The binding site on this bacterial PilZ domain-containing protein poses a mixed chemical problem. It is built largely from strands, with aliphatic and aromatic side chains lying among acidic and basic ones, so a nanobody that covers it must also compensate for the water it strips from polar groups. Every structure and binding outcome described here is computed, and none comes from an experiment.

Target sequence: MKGNKVEISLNTPILIEVHEGEGPHKTREEAVTRIVGTVLDVSEAGLTVEWSELYNERRQKLAPPRRWVFLPLFKIDHCTALS

Starting nanobody sequence: DVQLVESGGGLVQAGGSLRLSCAASGFTFSSNDMYWGRQAPGKGREWVSGIRGDGSKTAYASSVKGRFTISRDNAKNTLYLQMNNLKPEDTALYYCVKERKISLDSPDDAYGYYYWGQGTQVTVSS

Here is the predicted structure of the unmutated complex.
């Protein structure tokens, strides 16, 4: 599992602020429901993932910088290894 | 302002029970998954339990499963942790934890995307 590229569907969304337009204070809120990323760590409590692609409820791809996040186990609806 | 105020910690003998509370404010409590975490002396932070915003799902670390029960009262904006059959290894500072809205301008470690309260100390004597 560790080091695998995965697609994760979330039971509840992760809220992110996305830069919109010009200026540092112009942001909008997006609700992420699906993550494509690489598993960095696996524990009993959940997964640490470095995301590369984020998707909202309308299946729109968001263009985030690379980050890593801890996802508690019950927040994960399902996790699929990508080939 | 998000505020998470834990209470209910204390000194208890092994085999005893405690109930922790977390009073939450500054956000829509019922729309947020909530968690308990803990940190024992000289150790890293450990996730203990989590509960879905509507209370429909719970999860527990294997070390506490069957002994601890997470619950929430969305009408009172309060998160609870009932701890039974306490053991000395449960000694830790216990934190109420909420997801933060993630700002893509501020890189953080994996735990920086969560808001942790100030904590309440639980000490279990043998």
């Amino acid at each position: 599992m560790k080091g695998n590229k995965v697609e994760i569907s979330l039971n509840t969304p992760i809220l992110i602020e996305v830069h919109e337009g010009e200026g540092p204070h112009k942001t909008r809120e997006e609700a992420v429901t699906r993550i494509v990323g690489t598993v960095l760590d696996v524990s009993e409590a959940g997964l640490t993932v470095e995301w590369s692609e984020l998707y909202n409820e309308r299946r729109q791809k968001l263009a985030p910088p690379r980050r890593w996040v801890f996802l508690p186990l019950f927040k994960i609806d399902h996790c699929t290894a990508l080939s | 302002d998000v505020q998470l105020v834990e209470s209910g910690g204390g000194l208890v003998q092994a085999g005893g029970s405690l109930r922790l509370s977390c009073a939450a404010s500054g956000f829509t409590f019922s729309s947020n998954d909530m968690y308990w975490g803990r940190q024992a002396p000289g150790k890293g932070r450990e996730w203990v339990s989590g509960i879905r915003g509507d209370g429909s799902k719970t999860a527990y670390a294997s070390s506490v499963k069957g002994r601890f029960t997470i619950s929430r009262d969305n009408a009172k904006n309060t998160l609870y942790l009932q701890m039974n059959n306490l053991k000395p290894e449960d000694t830790a500072l216990y934190y109420c934890v909420k997801e933060r809205k993630i700002s893509l301008d501020s890189p953080d470690d994996a735990y920086g995307y969560y808001y942790w309260g100030q904590g309440t100390q639980v000490t279990v004597s043998s």

Numbering is sequential along each chain and follows no antibody scheme. Residues belong to the binder unless marked as the target's. Each candidate applies one or more swaps to the parent sequence, the best design up to that point.

When D33I+E99A is applied, contact with the target should weaken sharply. In the parent sequence, D33 in CDR1 and E99 in CDR3 both form salt bridges with target K75, and D33 also hydrogen-bonds to target T12. The candidate has no reliable predicted pose. Leaving the lysine without either acidic partner is a plausible cause, although the swaps are not tested separately.

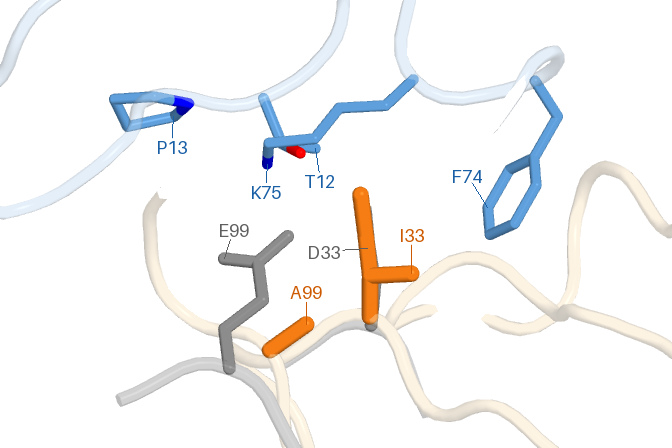
D33I+E99A is laid onto the parent pose beside target T12, P13, F74 and K75, with old side chains gray, new ones orange and target residues blue. Only one of the repeated predictions is pictured each time, with dashes for its possible hydrogen bonds; the text follows the consensus of the predictions, so the two can differ.

Carrying S106D+Y114V, the nanobody is probably a weaker binder than the parent sequence. Both positions lie in CDR3, where the S106 backbone hydrogen-bonds to target R67, while Y114 bonds to the backbone of target F70 and rests against target P72. The candidate cannot be placed with confidence. Valine lacks both the reach and the hydroxyl of tyrosine, which may contribute.

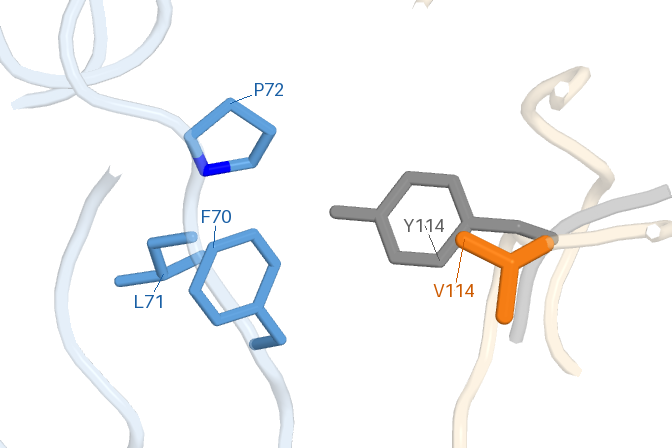
Y114V is shown with target F70, L71 and P72.

A59L in the binder likely leaves it on par with the parent sequence, and the swap is not kept. Alanine at this CDR2 position already touches target F74, and the larger leucine meets the same ring without finding another partner.

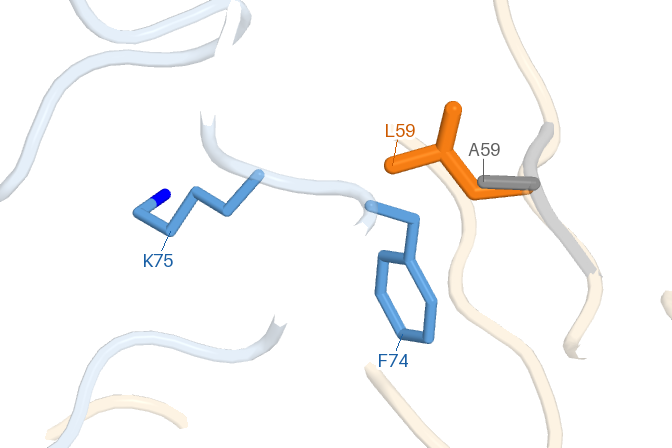
A59L is shown near target F74 and K75, with the old binder laid onto the new pose.

With D33S+R100G+L104R+D109N, predicted affinity for the target improves, and this candidate becomes the parent sequence. In CDR3, R104 exchanges leucine's contact with target P65 for packing and a hydrogen bond at target H19. S33 stays against target T12 but gives up aspartate's other contacts, including the salt bridge. Positions 100 and 109 have little contact before or after. The pose shifts, so that Y35 gains hydrogen bonds to target T12 and K75 while framework W47 leaves target F70. No single swap can take the credit.

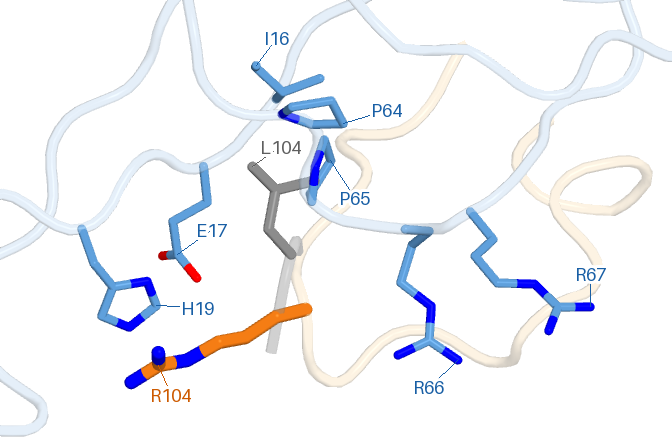
L104R is shown among target E17, H19, P65 and R67.

When S31N+Y35H is applied, binding should weaken. In CDR1, S31 only grazes target L15, and N31 has no lasting contact. H35 still lies against target F74 but loses tyrosine's hydrogen bonds to target T12 and K75. The shorter ring probably cannot reach those partners, though S31N may share in the decline.

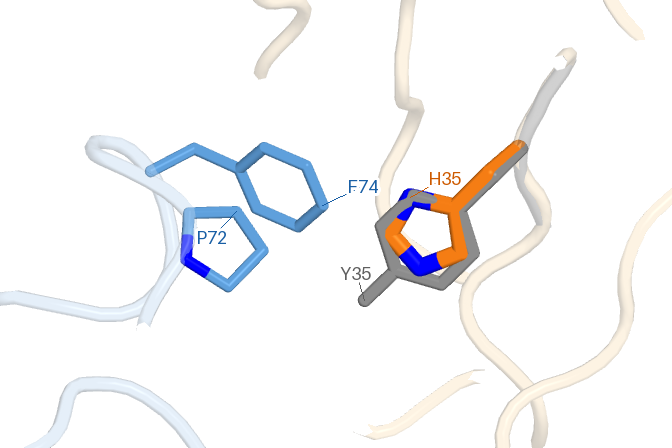
Y35H is shown by target P72 and F74, with the old binder laid onto the new pose.

Carrying K101E, the nanobody probably binds far more weakly than the parent sequence. K101 in CDR3 lies along target L15, I16 and E29 and forms a salt bridge with target E17. No dependable pose emerges for the glutamate variant. The swap would put a negative charge beside two target carboxylates, so repulsion in place of attraction is the likely explanation.

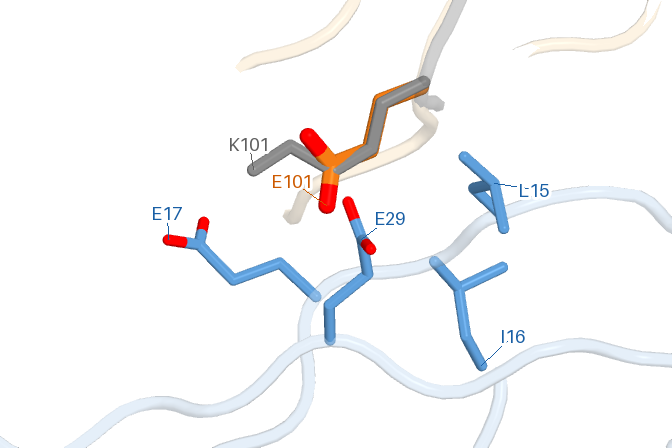
K101E is shown with target L15, I16, E17 and E29.

S33T+G100N+S106W+Y111H likely makes a poorer binder than the parent sequence. T33 keeps the contact with target T12, and neither N100 nor H111 engages the target steadily. W106 leans on target R67, and its backbone hydrogen bond moves there from target R66. Elsewhere W47 and I102 gain nonpolar contacts, but in CDR2, R52 loses a hydrogen bond to the target L10 backbone and K57 a salt bridge with target D77. These mixed changes point to no single cause.

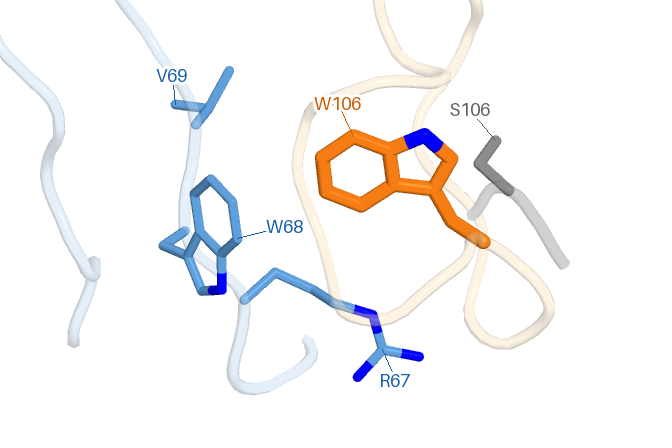
S106W is shown beside target R67, W68 and V69.

With I102F, predicted affinity improves, and the swap is carried forward. I102 in CDR3 pairs its backbone with those of target L15 and E17, and touches target I14 and R66. F102 preserves the pairing and fits against target I14, I16, W51, R67 and V69, suggesting that the larger ring fills this mostly hydrophobic pocket better. The S103 and S106 backbones gain hydrogen bonds to target R67, and W47 returns to target F70. The CDR2 links to target L10 and D77 disappear here too, so they seem dispensable.

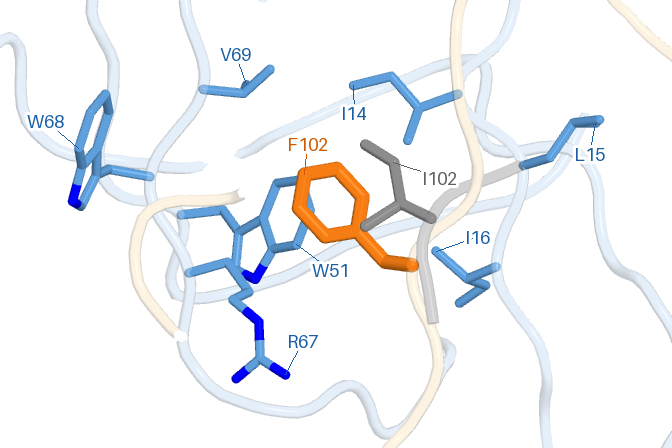
I102F is shown among target I14, I16, W51, R67 and V69.

When N109M is applied, binding should persist essentially unchanged, and the parent sequence stands. N109 in CDR3 now rests on target W68, whereas methionine only brushes target R67, and the S106 backbone bond to that arginine is lost. Neither lost contact appears decisive.

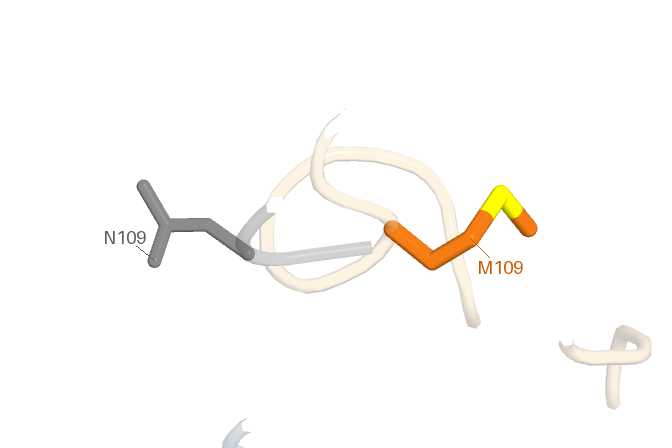
N109M is shown with the old binder laid onto the new pose and no target residue near enough to draw.

Carrying F102I+S103R+S106R+Y113T, the nanobody is probably a much weaker binder than the parent sequence. I102 retains the backbone pairing but no longer reaches target I16, W51 or V69. Neither new arginine keeps its position's backbone bond to target R67, and T113 loses tyrosine's contact with target V69. Reversing the favorable swap at 102 plausibly explains part of the drop, with the other CDR3 losses perhaps adding to it.

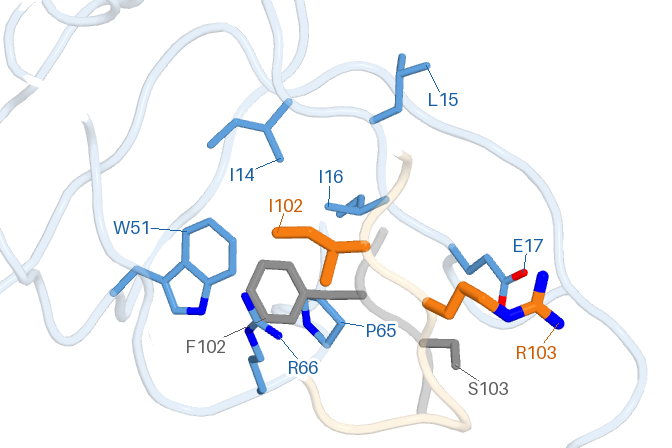
F102I+S103R is shown with target I14, I16, E17, W51, P65 and R66.

S33N+G100A+S106G+Y114F likely yields a far poorer binder, and its placement on the target is uncertain. Phenylalanine lacks the hydroxyl with which Y114 bonds to the target F70 backbone. N33 and A100 add bulk near target T12 and L15, respectively, and G106 loosens a stretch of backbone that bonds to target R67. The contribution of each swap is unresolved.

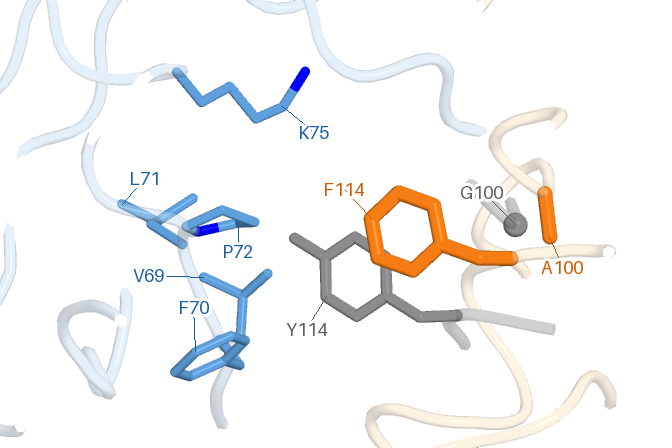
Y114F+G100A is shown with target V69, F70, L71, P72 and K75.

With R52V+R104F+S106D+N109V, predicted affinity worsens greatly, and no trustworthy pose remains. In the parent sequence, R52 hydrogen-bonds to the target N11 backbone, covers target T12 and P13, and pairs with target E57, while R104 bonds to target H19. Valine and phenylalanine side chains cannot make these polar interactions, which may matter. The swaps at 106 and 109 also alter residues that meet target R67 and W68.

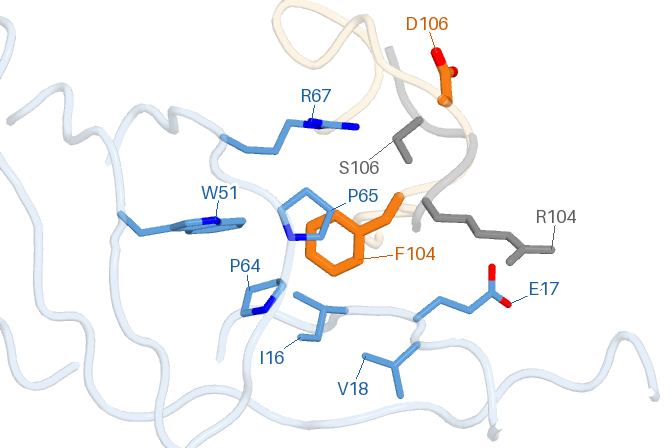
R104F+S106D is shown near target E17, V18, W51, P65 and R67.

When F102E+N109F is applied, contact with the target should weaken severely. E102 maintains the backbone pairing and touches target I16 and P65, but loses target I14, W51, R67 and V69. F109 does not hold the contact with target W68. Since position 109 tolerates methionine, the likelier cause is a carboxylate replacing the ring at a hydrophobic pocket.

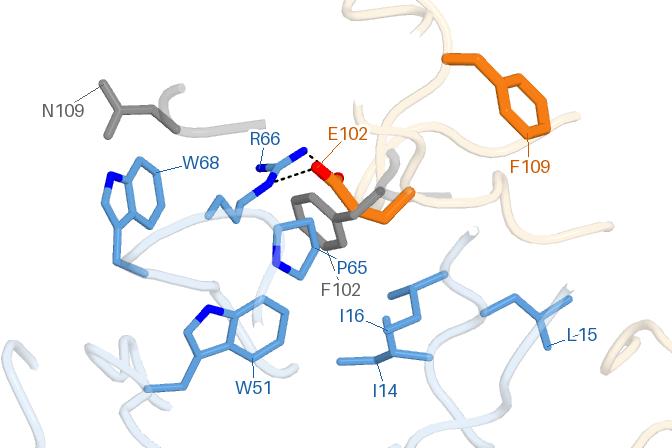
F102E+N109F is shown with target I14, I16, W51, P65 and W68.

Carrying S31W+S103G, the nanobody probably binds much more weakly than the parent sequence. W31, like serine, only skims target L15 and E29. G103 keeps the backbone bond to target R67 but no longer touches target E17. Further along CDR3, Y113 leaves target V69 as A110 and Y111 settle on target F70. Glycine may let the loop rearrange, but an effect of tryptophan cannot be excluded.

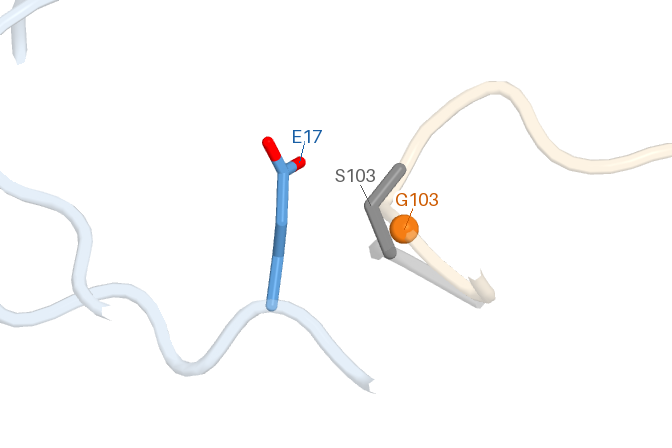
S103G is shown next to target E17.

Y113Q in the binder likely makes it far poorer than the parent sequence. Y113 sits against target V69, whereas glutamine finds no stable partner. Both W47 and Y114 also lose their hold on target F70, including the Y114 hydrogen bond. The ring at 113 therefore seems to support neighboring contacts as well as its own.

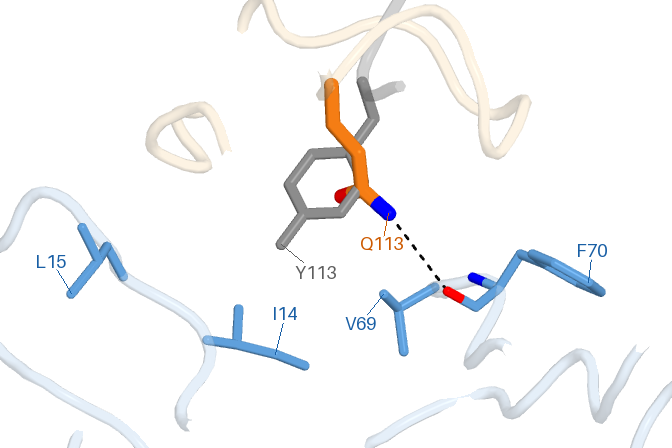
Y113Q is shown with target I14, L15, V69 and F70.

With S33A, predicted affinity falls steeply. Serine and alanine both lie against target T12, and no other contact changes. The swap removes only a hydroxyl from CDR1, and the modelled contacts do not explain so large an effect.

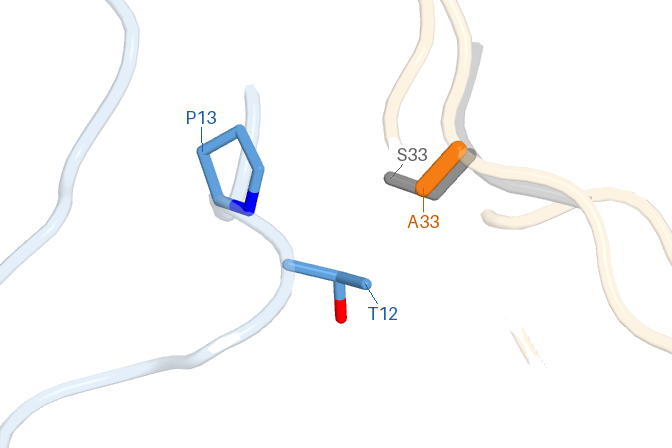
S33A is shown beside target T12 and P13.

When A59L+S106G is applied, contact with the target should strengthen, and both swaps enter the parent sequence. L59 spans target N11 and F74, where alanine reaches only the latter. G106 preserves the backbone bond to target R67, which needs no side chain. The R104 backbone gains a bond to that arginine and A110 meets target W68, while the links from Y35 to target K75, R52 to target E57 and S103 to target E17 lapse. Wider packing and a more pliable loop may both help, but A59L alone is neutral in the starting sequence, and neither swap is isolated here.

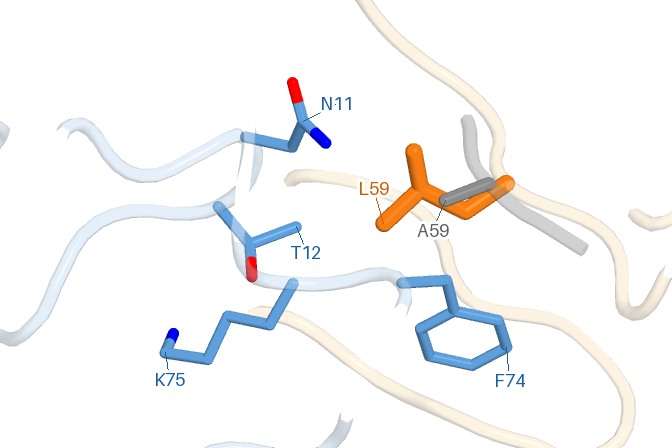
A59L is shown with target N11, T12, F74 and K75.

Carrying R52N+L59A+R104L+D105F, the nanobody is probably a far weaker binder than the parent sequence. N52 touches target F74 in place of the loop from target N11 to P13, and A59 loses target N11. S33 and Y35 also give up their links to target T12. In CDR3, L104 lies against target E17, V18 and P65, and F105 against target H19. This added packing apparently cannot offset the loosened grip on the target loop.

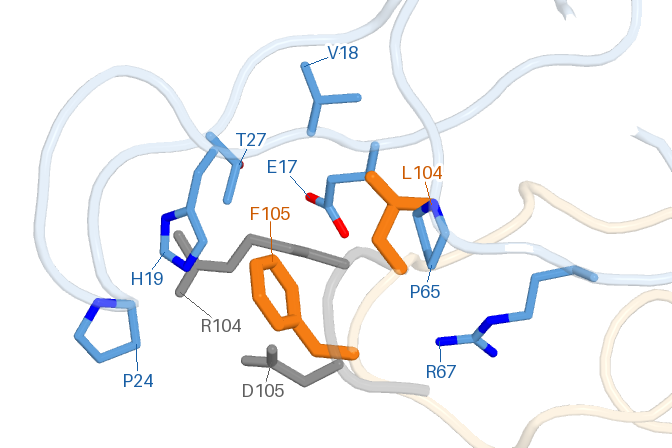
R104L+D105F is shown among target E17, V18, H19, P65 and R67.

Y114T likely gives a much poorer binder than the parent sequence. Y114 both covers target F70 and hydrogen-bonds to its backbone, and threonine, presumably too short, does neither. W47 also leaves target F70, and F102 loses target I16 and R67. Renewed Y35 contacts with target T12 and K75 do not appear to compensate.

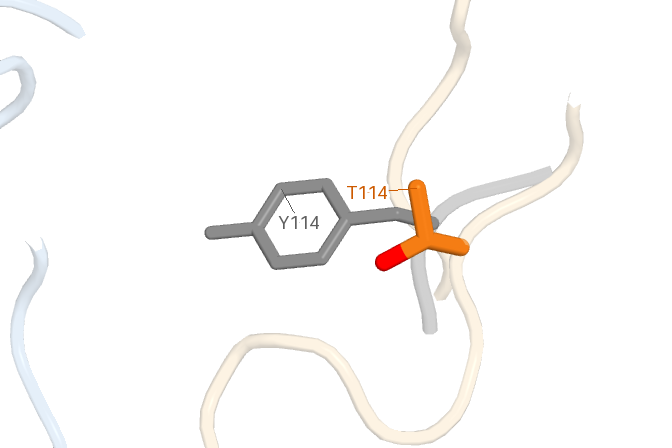
Y114T is shown with the old binder laid onto the new pose and no target residue within drawing range.

The best design overall is the A59L+S106G candidate, which differs from the start by D33S+A59L+R100G+I102F+L104R+S106G+D109N. It is predicted to bind far better than the starting nanobody, and its interface is modelled with confidence.

Final sequence: DVQLVESGGGLVQAGGSLRLSCAASGFTFSSNSMYWGRQAPGKGREWVSGIRGDGSKTLYASSVKGRFTISRDNAKNTLYLQMNNLKPEDTALYYCVKEGKFSRDGPDNAYGYYYWGQGTQVTVSS

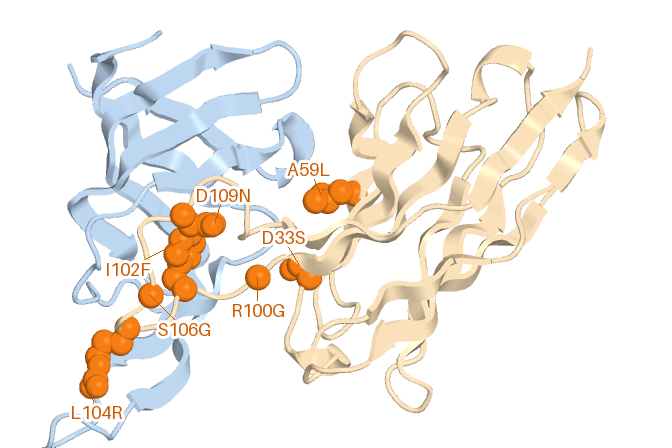
The final complex is shown with the target pale blue, the binder pale orange and the side chains that differ from the start as orange spheres.

Against this target, the predictions favor a CDR3 that pairs its backbone with target L15 and E17 and places phenylalanine at 102 among target I14, I16, W51 and V69. Single swaps also support lysine at 101 beside target E17 and E29, tyrosine at 113 against target V69, tyrosine at 114 reaching target F70, and serine at 33, although the reason for that last preference is unclear.

Less directly, combined swaps favor keeping Y35 and R52 on the loop around target T12 and an acid at 99 opposite target K75, along with leucine at 59, arginine at 104 and glycine at 106. Position 109 appears more forgiving. The changes to avoid, according to the predictions, are an acid at 101 or probably 102, smaller nonaromatic residues at 113 or 114, alanine at 33, and extra hydrophobic contact gained at the expense of the polar network around target N11 and T12.